# Substitutions in a nanobody modelled against PqqD

The target is coenzyme PQQ synthesis protein D (PqqD) from Microbacterium.

Target sequence: MSGYRISPHTAWIEASEHDGPDHVVWAAHLGSGAQFEFTDTGWLIWMLLSDGIGDARALATELARIHAELGAEASRSPFDESTVSAFLADLLADGLVVIDV

Starting nanobody, numbered sequentially along the chain: DVQLVESGGGLVQPGGSLRLSCAASGFTFSNYDMGWFRQAPGKEREFIGAIRPGSGETYYAVSEKGRFTISRDNSKNTLYLQMNSLRPEDTAVYYCAARLSGRVRLGGDGMRYWGQGTLVTVSS

Folding the sequences together gives this model.
């Protein structure tokens, strides 16, 4: 087990499609009404989740690839698997994702 | 195994200065937003400001009015709060807090980890 998917109770949009900034996601938990903004690495993880990549190891691999391709963020390390797992656990605690059995 | 430990609190006279430190362990410090909060007796916990990862942008609550400066040293896994021109109303327990960068919960603090706090007393 190790995969997550976006909960059917999460509504979300890309901000740029609604007069907002590029590389930002706006999300809401439809049950509680809690609202969230995802930027930078959080935006990347969310977009990868929306594409069906919800395993922490797979996500960390993709983030490392994207970081290497960009090269511009040399002072930042990409999230490793344990950091991605912590981020996904935060999303689970917020009710934004579910475990993908 | 995540720990945030504040230090540097104490008694200081009005108009004085104090620097607080927050030692972090158990996570990749350079990937976390770090923030300072305070709670005065009988009041709700109040946001002071936050700093993004790396050599990071800072954001301050309007109430701090330019007297406080947040900084971080990623090589030492340490967050700092420099407080100047202290007033009796700055008397509070000061907390550091952390969250992974890139997720912001609107209408709340969104912090995952909290320190135990350090007391600052501003009095003659």
């Amino acid at each position: 087990m190790s995969g997550y998917r976006i909960s059917p109770h999460t509504a979300w949009i890309e901000a740029s499609e609604h007069d907002g900034p590029d590389h930002v996601v706006w999300a809401a938990h439809l049950g509680s009404g809690a609202q969230f903004e995802f930027t930078d690495t959080g935006w990347l993880i969310w977009m990868l989740l929306s594409d069906g990549i919800g395993d922490a190891r797979a996500l960390a691999t993709e983030l490392a690839r994207i970081h290497a391709e960009l090269g511009a963020e040399a002072s930042r390390s990409p999230f490793d698997e344990s950091t991605v797992s912590a981020f996904l656990a935060d999303l689970l605690a917020d009710g934004l994702v579910v475990i993908d059995v | 195994d995540v720990q945030l430990v504040e230090s540097g609190g104490g008694l200081v006279q009005p108009g004085g200065s104090l620097r607080l430190s927050c030692a972090a362990s158990g996570f990749t410090f350079s990937n976390y937003d770090m923030g300072w909060f305070r709670q005065a007796p009988g009041k709700e916990r109040e946001f002071i400001g936050a700093i993004r990862p790396g050599s990071g942008e800072t954001y301050y609550a309007v109430s701090e009015k330019g007297r406080f400066t947040i900084s971080r040293d990623n090589s030492k896994n340490t967050l700092y709060l420099q407080m100047n021109s202290l007033r009796p109303e700055d008397t509070a327990v000061y907390y550091c807090a952390a969250r992974l960068s890139g997720r912001v919960r609107l209408g709340g603090d969104g912090m995952r980890y909290w320190g135990q706090g350090t007391l600052v007393t501003v009095s003659s």

Every structure and binding verdict here comes from computation, not experiment.

## p.Asn31Ala

Binder Asn31, in CDR1, rests against target Phe79. Is alanine predicted to be beneficial, detrimental or neutral here?

Neutral, so the starting design remains the baseline, the design on which the next variant is built. Ala31 still touches Phe79, suggesting that this contact needs no amide.

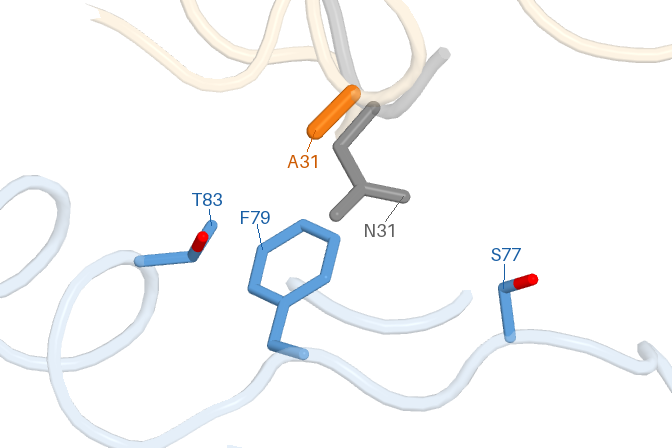
Binder p.Asn31Ala near target Phe79 and Thr83, with the old side chain gray, the new one orange and target residues blue. Dashes in these pictures mark polar contacts in a single prediction; some don't hold up in repeat predictions, and the text doesn't count them.

## p.Gly102Tyr and p.Val104Lys

In the binder's CDR3, Gly102 and Val104 form backbone hydrogen bonds with target strand residues Thr39 and Glu37, respectively. Do tyrosine and lysine strengthen or weaken the modelled complex?

They weaken it, and no reliable pose emerges. Tyrosine may crowd the strand, though neither substitution is tested alone.

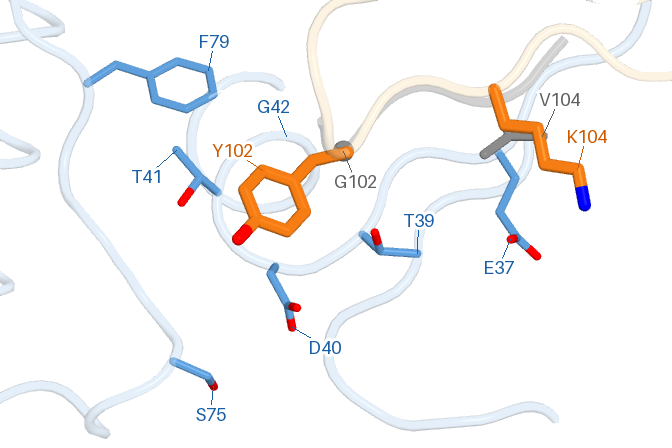
Binder p.Gly102Tyr and p.Val104Lys near target Glu37 and Thr39.

## p.Leu100Gln and p.Val104His

Binder Leu100, in CDR3, nestles among target Phe79, Thr83, Ala86 and Phe87, while Val104 pairs with target Glu37. With glutamine and histidine there, is the variant predicted to be a poorer binder than the baseline?

Yes, and its placement is uncertain. Polar glutamine may suit that largely hydrophobic patch poorly, but histidine could contribute.

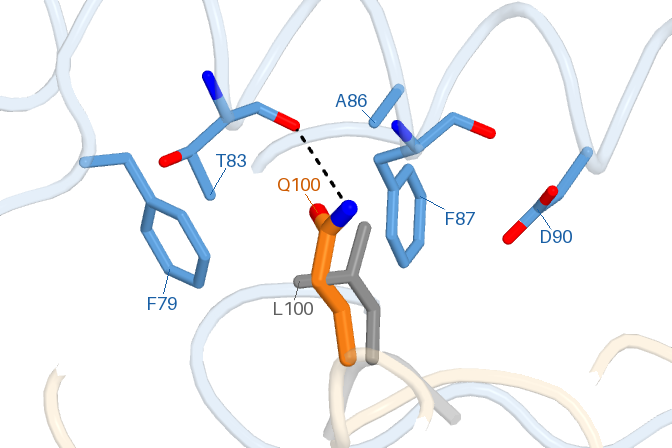
Binder p.Leu100Gln near target Phe79, Ala86 and Phe87.

## p.Tyr32Trp and p.Val104Thr

Binder Tyr32, in CDR1, grazes target Ala86, and Val104 bonds to the target strand. Which prediction fits tryptophan and threonine: beneficial, detrimental or neutral?

Neutral, and neither is kept. Trp32 finds no steady partner, while Thr104 preserves the backbone bond to target Glu37, plausibly because threonine is shaped like valine.

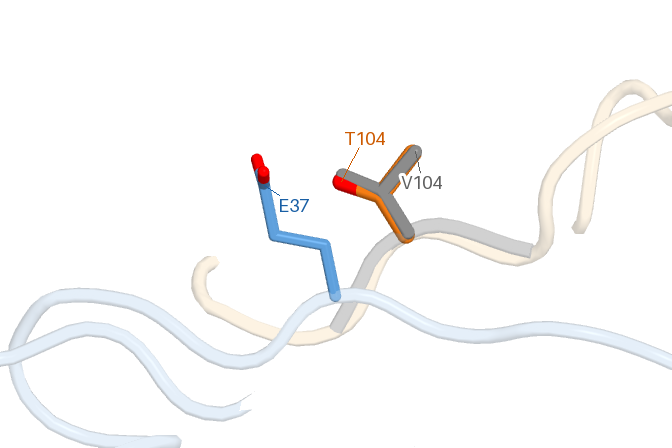
Binder p.Val104Thr beside target Glu37.

## p.Asn31Ile

Isoleucine replaces binder Asn31, which lies against target Phe79. Does this strengthen or weaken the predicted complex?

It weakens it, leaving no trustworthy contacts to explain why. Since alanine is tolerated, isoleucine's branching near the backbone is a likelier cause than the missing amide.

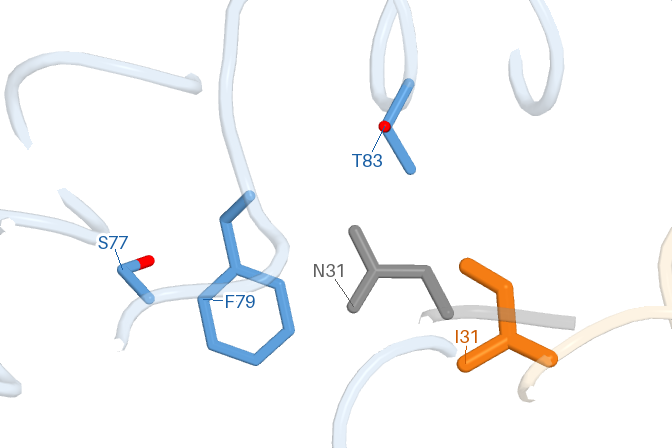
Binder p.Asn31Ile near target Ser77, Phe79 and Thr83.

## p.Asn31His

Histidine now takes the place of binder Asn31 beside target Phe79. Is this variant expected to bind more poorly than the baseline?

No, it is predicted to bind better and becomes the baseline. His31 touches target Thr83 as well as Phe79. Its flat ring probably covers more surface than alanine or asparagine without isoleucine's awkward branch.

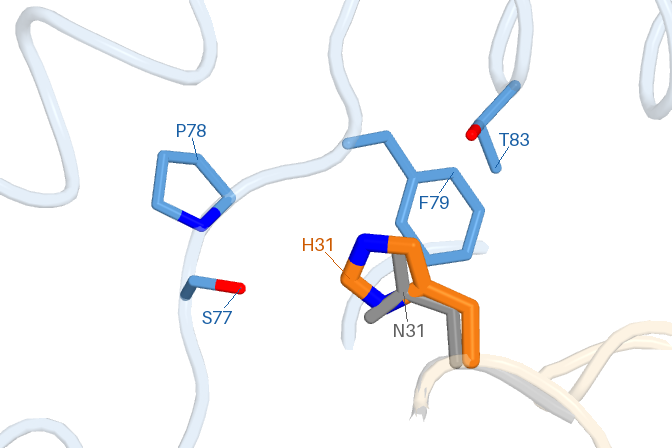
Binder p.Asn31His near target Pro78, Phe79 and Thr83.

## p.Ser55Thr

Binder Ser55, in CDR2, has no steady target contact. Is threonine beneficial, detrimental or neutral in the model?

Neutral, so serine stays. Thr55 also lacks a partner, which probably leaves its extra methyl group nothing to contribute.

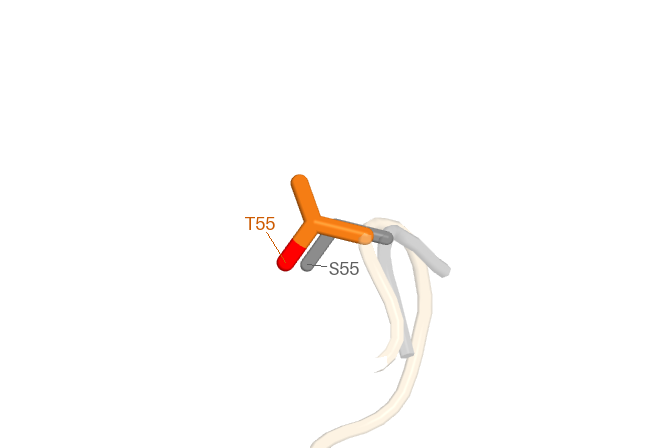
Binder p.Ser55Thr, with no target residue close enough to draw.

## p.Gly102Pro and p.Arg103Pro

Binder Gly102 bonds to target Thr39, while Arg103 lies on target Phe38 and Phe87 and forms a salt bridge with Asp94. Do two prolines strengthen or weaken the computed complex?

They weaken it greatly, and the pose is unresolved. Proline restricts the backbone and has no amide hydrogen, so it may disrupt strand pairing, in addition to removing arginine's side chain.

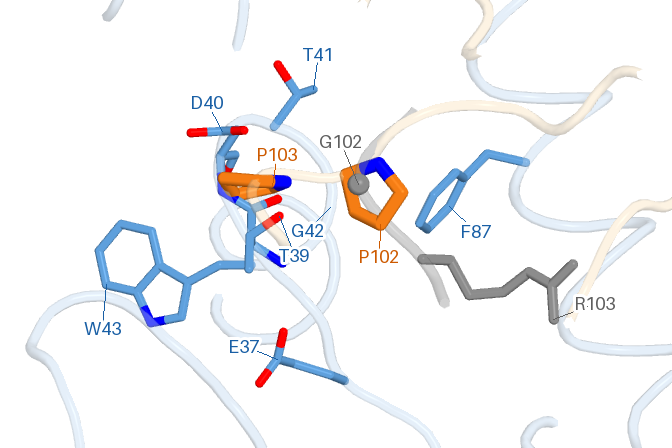
Binder p.Gly102Pro and p.Arg103Pro, laid onto the earlier design's pose, near target Glu37, Thr39 and Phe87.

## p.Pro53Asp and p.Gly102Leu

Binder Pro53, in CDR2, makes no lasting contact, whereas Gly102 pairs with target Thr39. Do aspartate and leucine make a poorer predicted binder?

Yes, one that cannot be placed with confidence. Position 102 may need glycine's small size or flexibility, although the aspartate's effect cannot be separated.

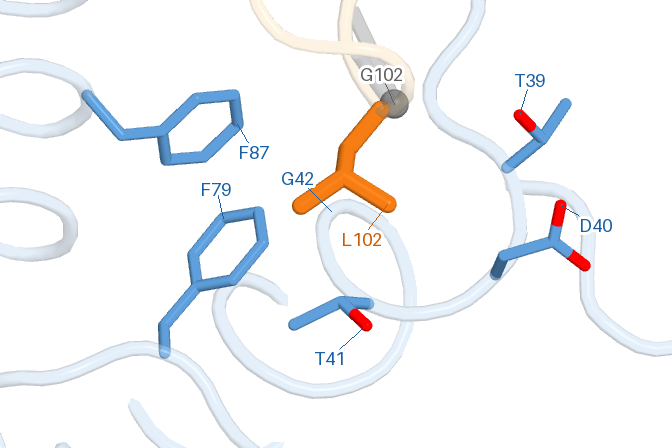
Binder p.Gly102Leu near target Thr39, Asp40 and Phe87.

## p.His31Val and p.Ser101Tyr

Binder His31 contacts target Phe79 and Thr83, and CDR3's Ser101 brushes target Phe79 and Phe87. Are valine and tyrosine predicted to be beneficial, detrimental or neutral?

Detrimental, with no dependable pose. Valine branches as isoleucine does, and tyrosine may be too large for serine's space. Either could account for the loss.

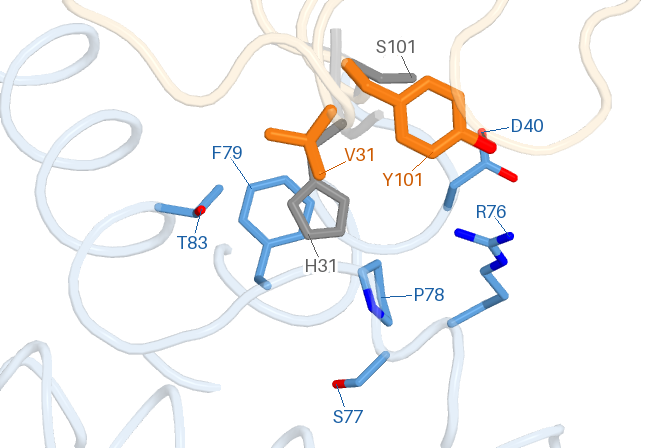
Binder p.His31Val and p.Ser101Tyr near target Arg76, Phe79 and Thr83.

## p.Leu100Trp and p.Leu106Val

Binder Leu100 occupies the patch around target Phe87. Further along CDR3, Leu106 bonds to the backbone of target Gln35 and leans on Gln35 and Phe36. Do tryptophan and valine strengthen or weaken the modelled complex?

They weaken it severely, and its geometry becomes uncertain. Tryptophan may overfill one site while valine falls short of the other, so hydrophobicity alone seems insufficient.

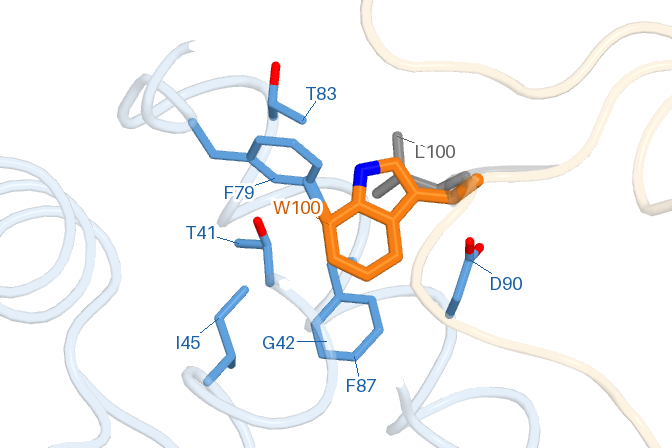
Binder p.Leu100Trp near target Phe79, Thr83 and Phe87.

## p.Arg103Tyr and p.Val104Arg

Binder Arg103 reaches target Phe38, Phe87 and Asp94, while Val104 holds target Glu37 through its backbone. Is the variant with tyrosine and arginine a poorer predicted binder than the baseline?

No, it is a far better one, and both substitutions carry forward. Tyr103 fits against target Phe36, Phe38, Phe87, Asp90 and Leu91, hydrogen bonding to Asp94 and the backbones of Asp90 and Leu91. Arg104 keeps the backbone bond and adds a salt bridge to target Glu37, while binder Arg105 gains one to target Asp94.

Tyrosine seems well matched to an aromatic pocket with a polar rim, and arginine to its acidic neighbour, but their separate contributions are unknown.

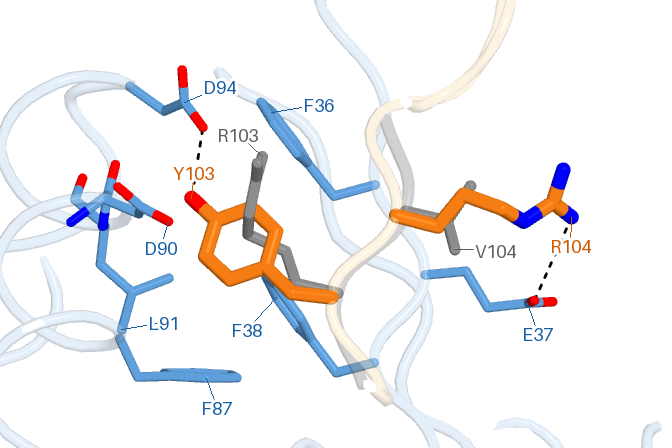
Binder p.Arg103Tyr and p.Val104Arg near target Phe36, Glu37, Phe38, Phe87 and Asp94.

## p.Thr28Tyr and p.Leu100Gly

Binder Thr28, in CDR1, hydrogen bonds to target Thr83, and Leu100 touches target Phe79, Ala86 and Phe87. Would you expect tyrosine and glycine to be beneficial, detrimental or neutral?

The prediction is strongly detrimental. Tyr28 rests on Thr83 without the hydrogen bond, Gly100 makes no steady contact, and binder Arg105 loses its salt bridge. Emptying the hydrophobic patch probably explains part of the loss.

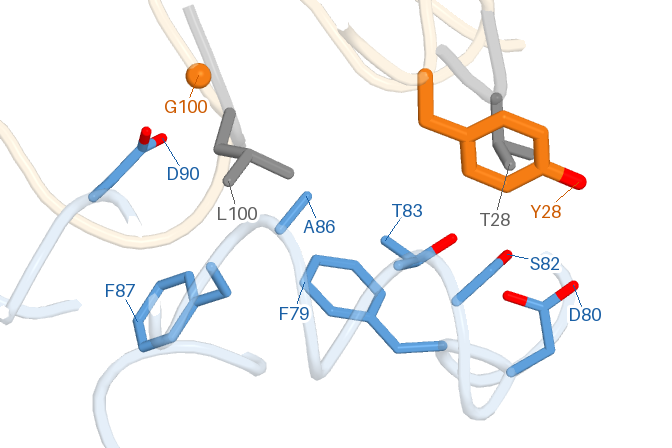
Binder p.Thr28Tyr and p.Leu100Gly near target Thr83, Ala86 and Phe87.

## p.Tyr103Phe, p.Arg104His and p.Arg112Leu

Binder Tyr103 fills the aromatic pocket, while CDR3's Arg104 and Arg112 form salt bridges with target Glu37 and Asp90, respectively. Do phenylalanine, histidine and leucine strengthen or weaken the predicted complex?

They weaken it sharply, leaving no credible pose. Together they remove a hydroxyl and two dependable positive charges, which suggests that the target's acidic residues need polar partners.

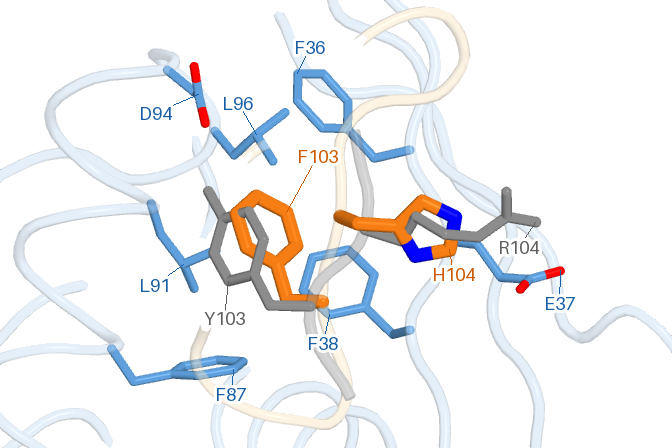
Binder p.Tyr103Phe and p.Arg104His near target Glu37, Phe38 and Asp94.

## p.Ser55Thr on the current baseline

Binder Ser55 still lacks a stable target contact after the CDR3 changes. Does threonine now make a poorer predicted binder?

No, an equivalent one, and it is not adopted. Thr55 again engages nothing steadily, consistent with a position outside the working interface.

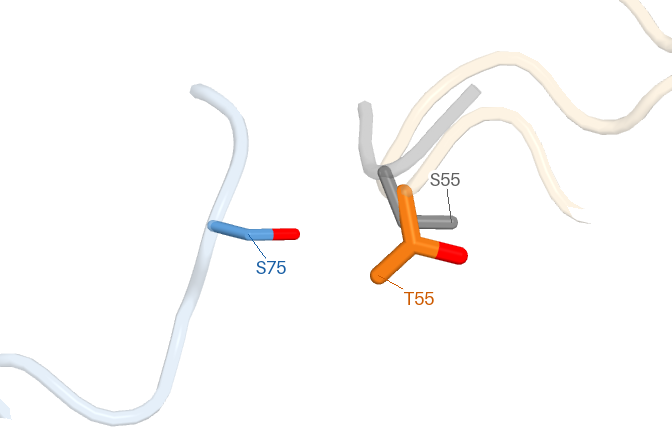
Binder p.Ser55Thr near target Ser75.

## p.Gly102Arg

Arginine replaces binder Gly102, the backbone partner of target Thr39. Is the computed effect beneficial, detrimental or neutral?

Detrimental. Arg102 keeps that bond, touches target Thr39 and Asp40, and forms a salt bridge with Asp40. However, it approaches the like charge of target Arg76, and binder His31 loses a hydrogen bond to the backbone of target Pro78. Repulsion may contribute, but every variant replacing Gly102 fares worse, suggesting a broader need for glycine.

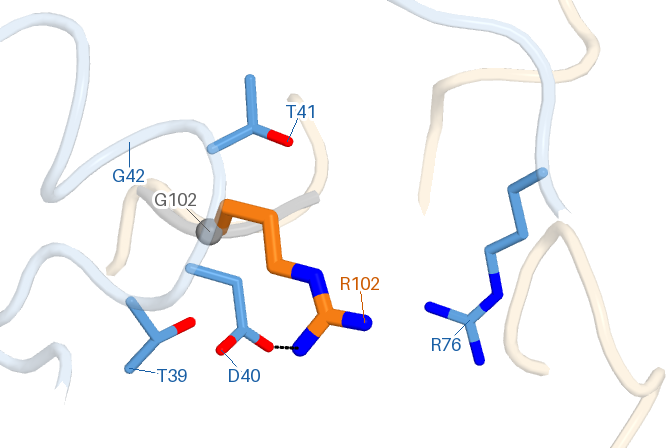
Binder p.Gly102Arg near target Thr39, Asp40 and Arg76.

## p.Gly108Pro

Binder Gly108, also in CDR3, has no consistent target partner. Does proline strengthen or weaken the modelled complex?

It does neither, and glycine stays. Pro108 makes no steady contact either, so this part of the loop apparently tolerates stiffening.

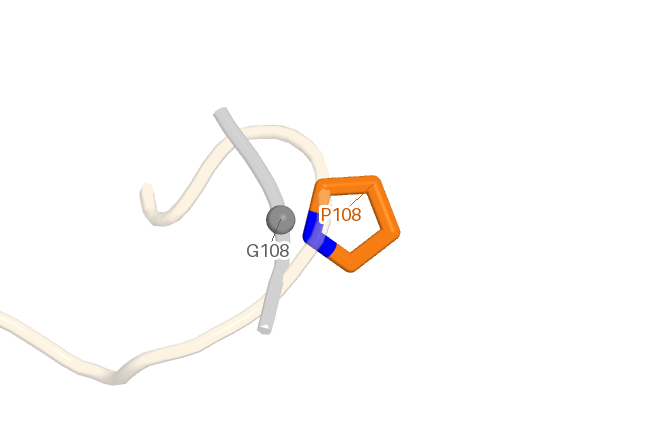
Binder p.Gly108Pro, with no target residue near enough to show.

## p.His31Ile, p.Gly54Trp and p.Arg105Met

Binder His31 contacts target Pro78, Phe79 and Thr83, and CDR2's Gly54 skims target Arg76. Binder Arg105 lies on target Phe36 and pairs with Asp94. Do isoleucine, tryptophan and methionine make a poorer predicted binder?

Yes. Trp54 gains contact with Pro78 and Phe79, but Ile31 retains only Thr83 and Met105 only Phe36. Binder Tyr103 also loses its hydrogen bonds to the target backbone. The added packing apparently cannot offset these combined losses.

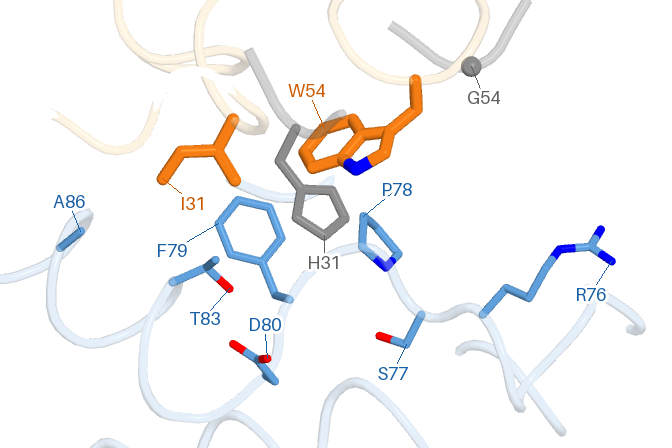
Binder p.His31Ile and p.Gly54Trp near target Pro78, Phe79 and Thr83.

## p.Arg52Glu, p.Arg105Pro and p.Met111Phe

Binder Arg52 in CDR2 and Met111 in CDR3 lack steady target contacts, while Arg105 engages target Phe36 and Asp94. Are glutamate at 52, proline at 105 and phenylalanine at 111 predicted to be beneficial, detrimental or neutral?

Beneficial, and all three are kept. Pro105 stays on Phe36 without the salt bridge, Glu52 just reaches target Arg76, and Phe111 has no stable contact. Binder Arg104 and Leu106 gain packing against target Glu37, and binder Tyr113 gains a hydrogen bond to target Asp90.

Proline may hold the loop in a favorable shape, and glutamate may suit the nearby positive charge, but no substitution can be credited alone.

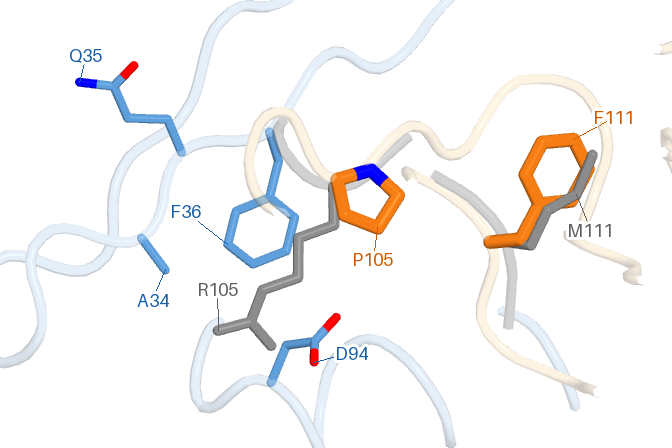
Binder p.Arg105Pro and p.Met111Phe near target Gln35, Phe36 and Asp94.

## What PqqD wants from a binder

The best design carries p.Asn31His, p.Arg52Glu, p.Arg103Tyr, p.Val104Arg, p.Arg105Pro and p.Met111Phe. It is predicted to bind far better than the starting nanobody, with a confidently modelled interface.

Final sequence: DVQLVESGGGLVQPGGSLRLSCAASGFTFSHYDMGWFRQAPGKEREFIGAIEPGSGETYYAVSEKGRFTISRDNSKNTLYLQMNSLRPEDTAVYYCAARLSGYRPLGGDGFRYWGQGTLVTVSS

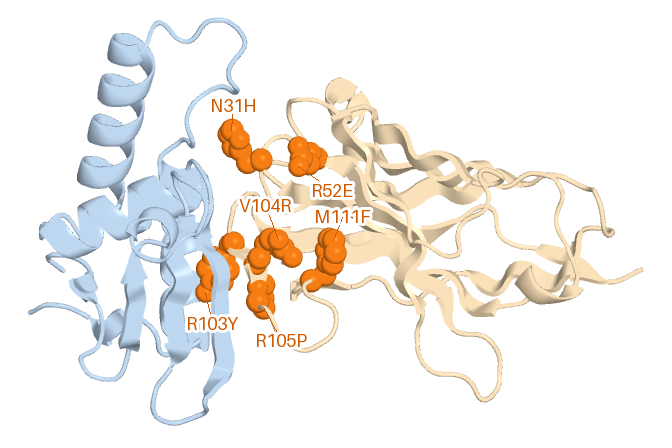
The final complex, with the target pale blue, the binder pale orange and side chains that differ from the start as orange spheres.

The predictions favor a CDR3 that pairs backbone to backbone with target Thr39, Glu37 and Gln35 through binder Gly102, Arg104 and Leu106. Around that pairing, they favor leucine at binder position 100 for the hydrophobic patch, tyrosine at 103 for the aromatic pocket and its polar rim, and arginines at 104 and 112 facing target Glu37, Asp90 and Asp94. Histidine suits binder position 31, against target Phe79 and Thr83. Proline fits at 105, at least alongside binder Glu52 and Phe111.

The predictions disfavor side chains that branch near the backbone at 31, replacing Gly102, making Leu100 polar, tiny or bulky, and stripping the hydroxyl and charges from 103, 104 and 112. Only p.Asn31Ile and p.Gly102Arg show a penalty in isolation, so the other cautions are inferences from combined substitutions.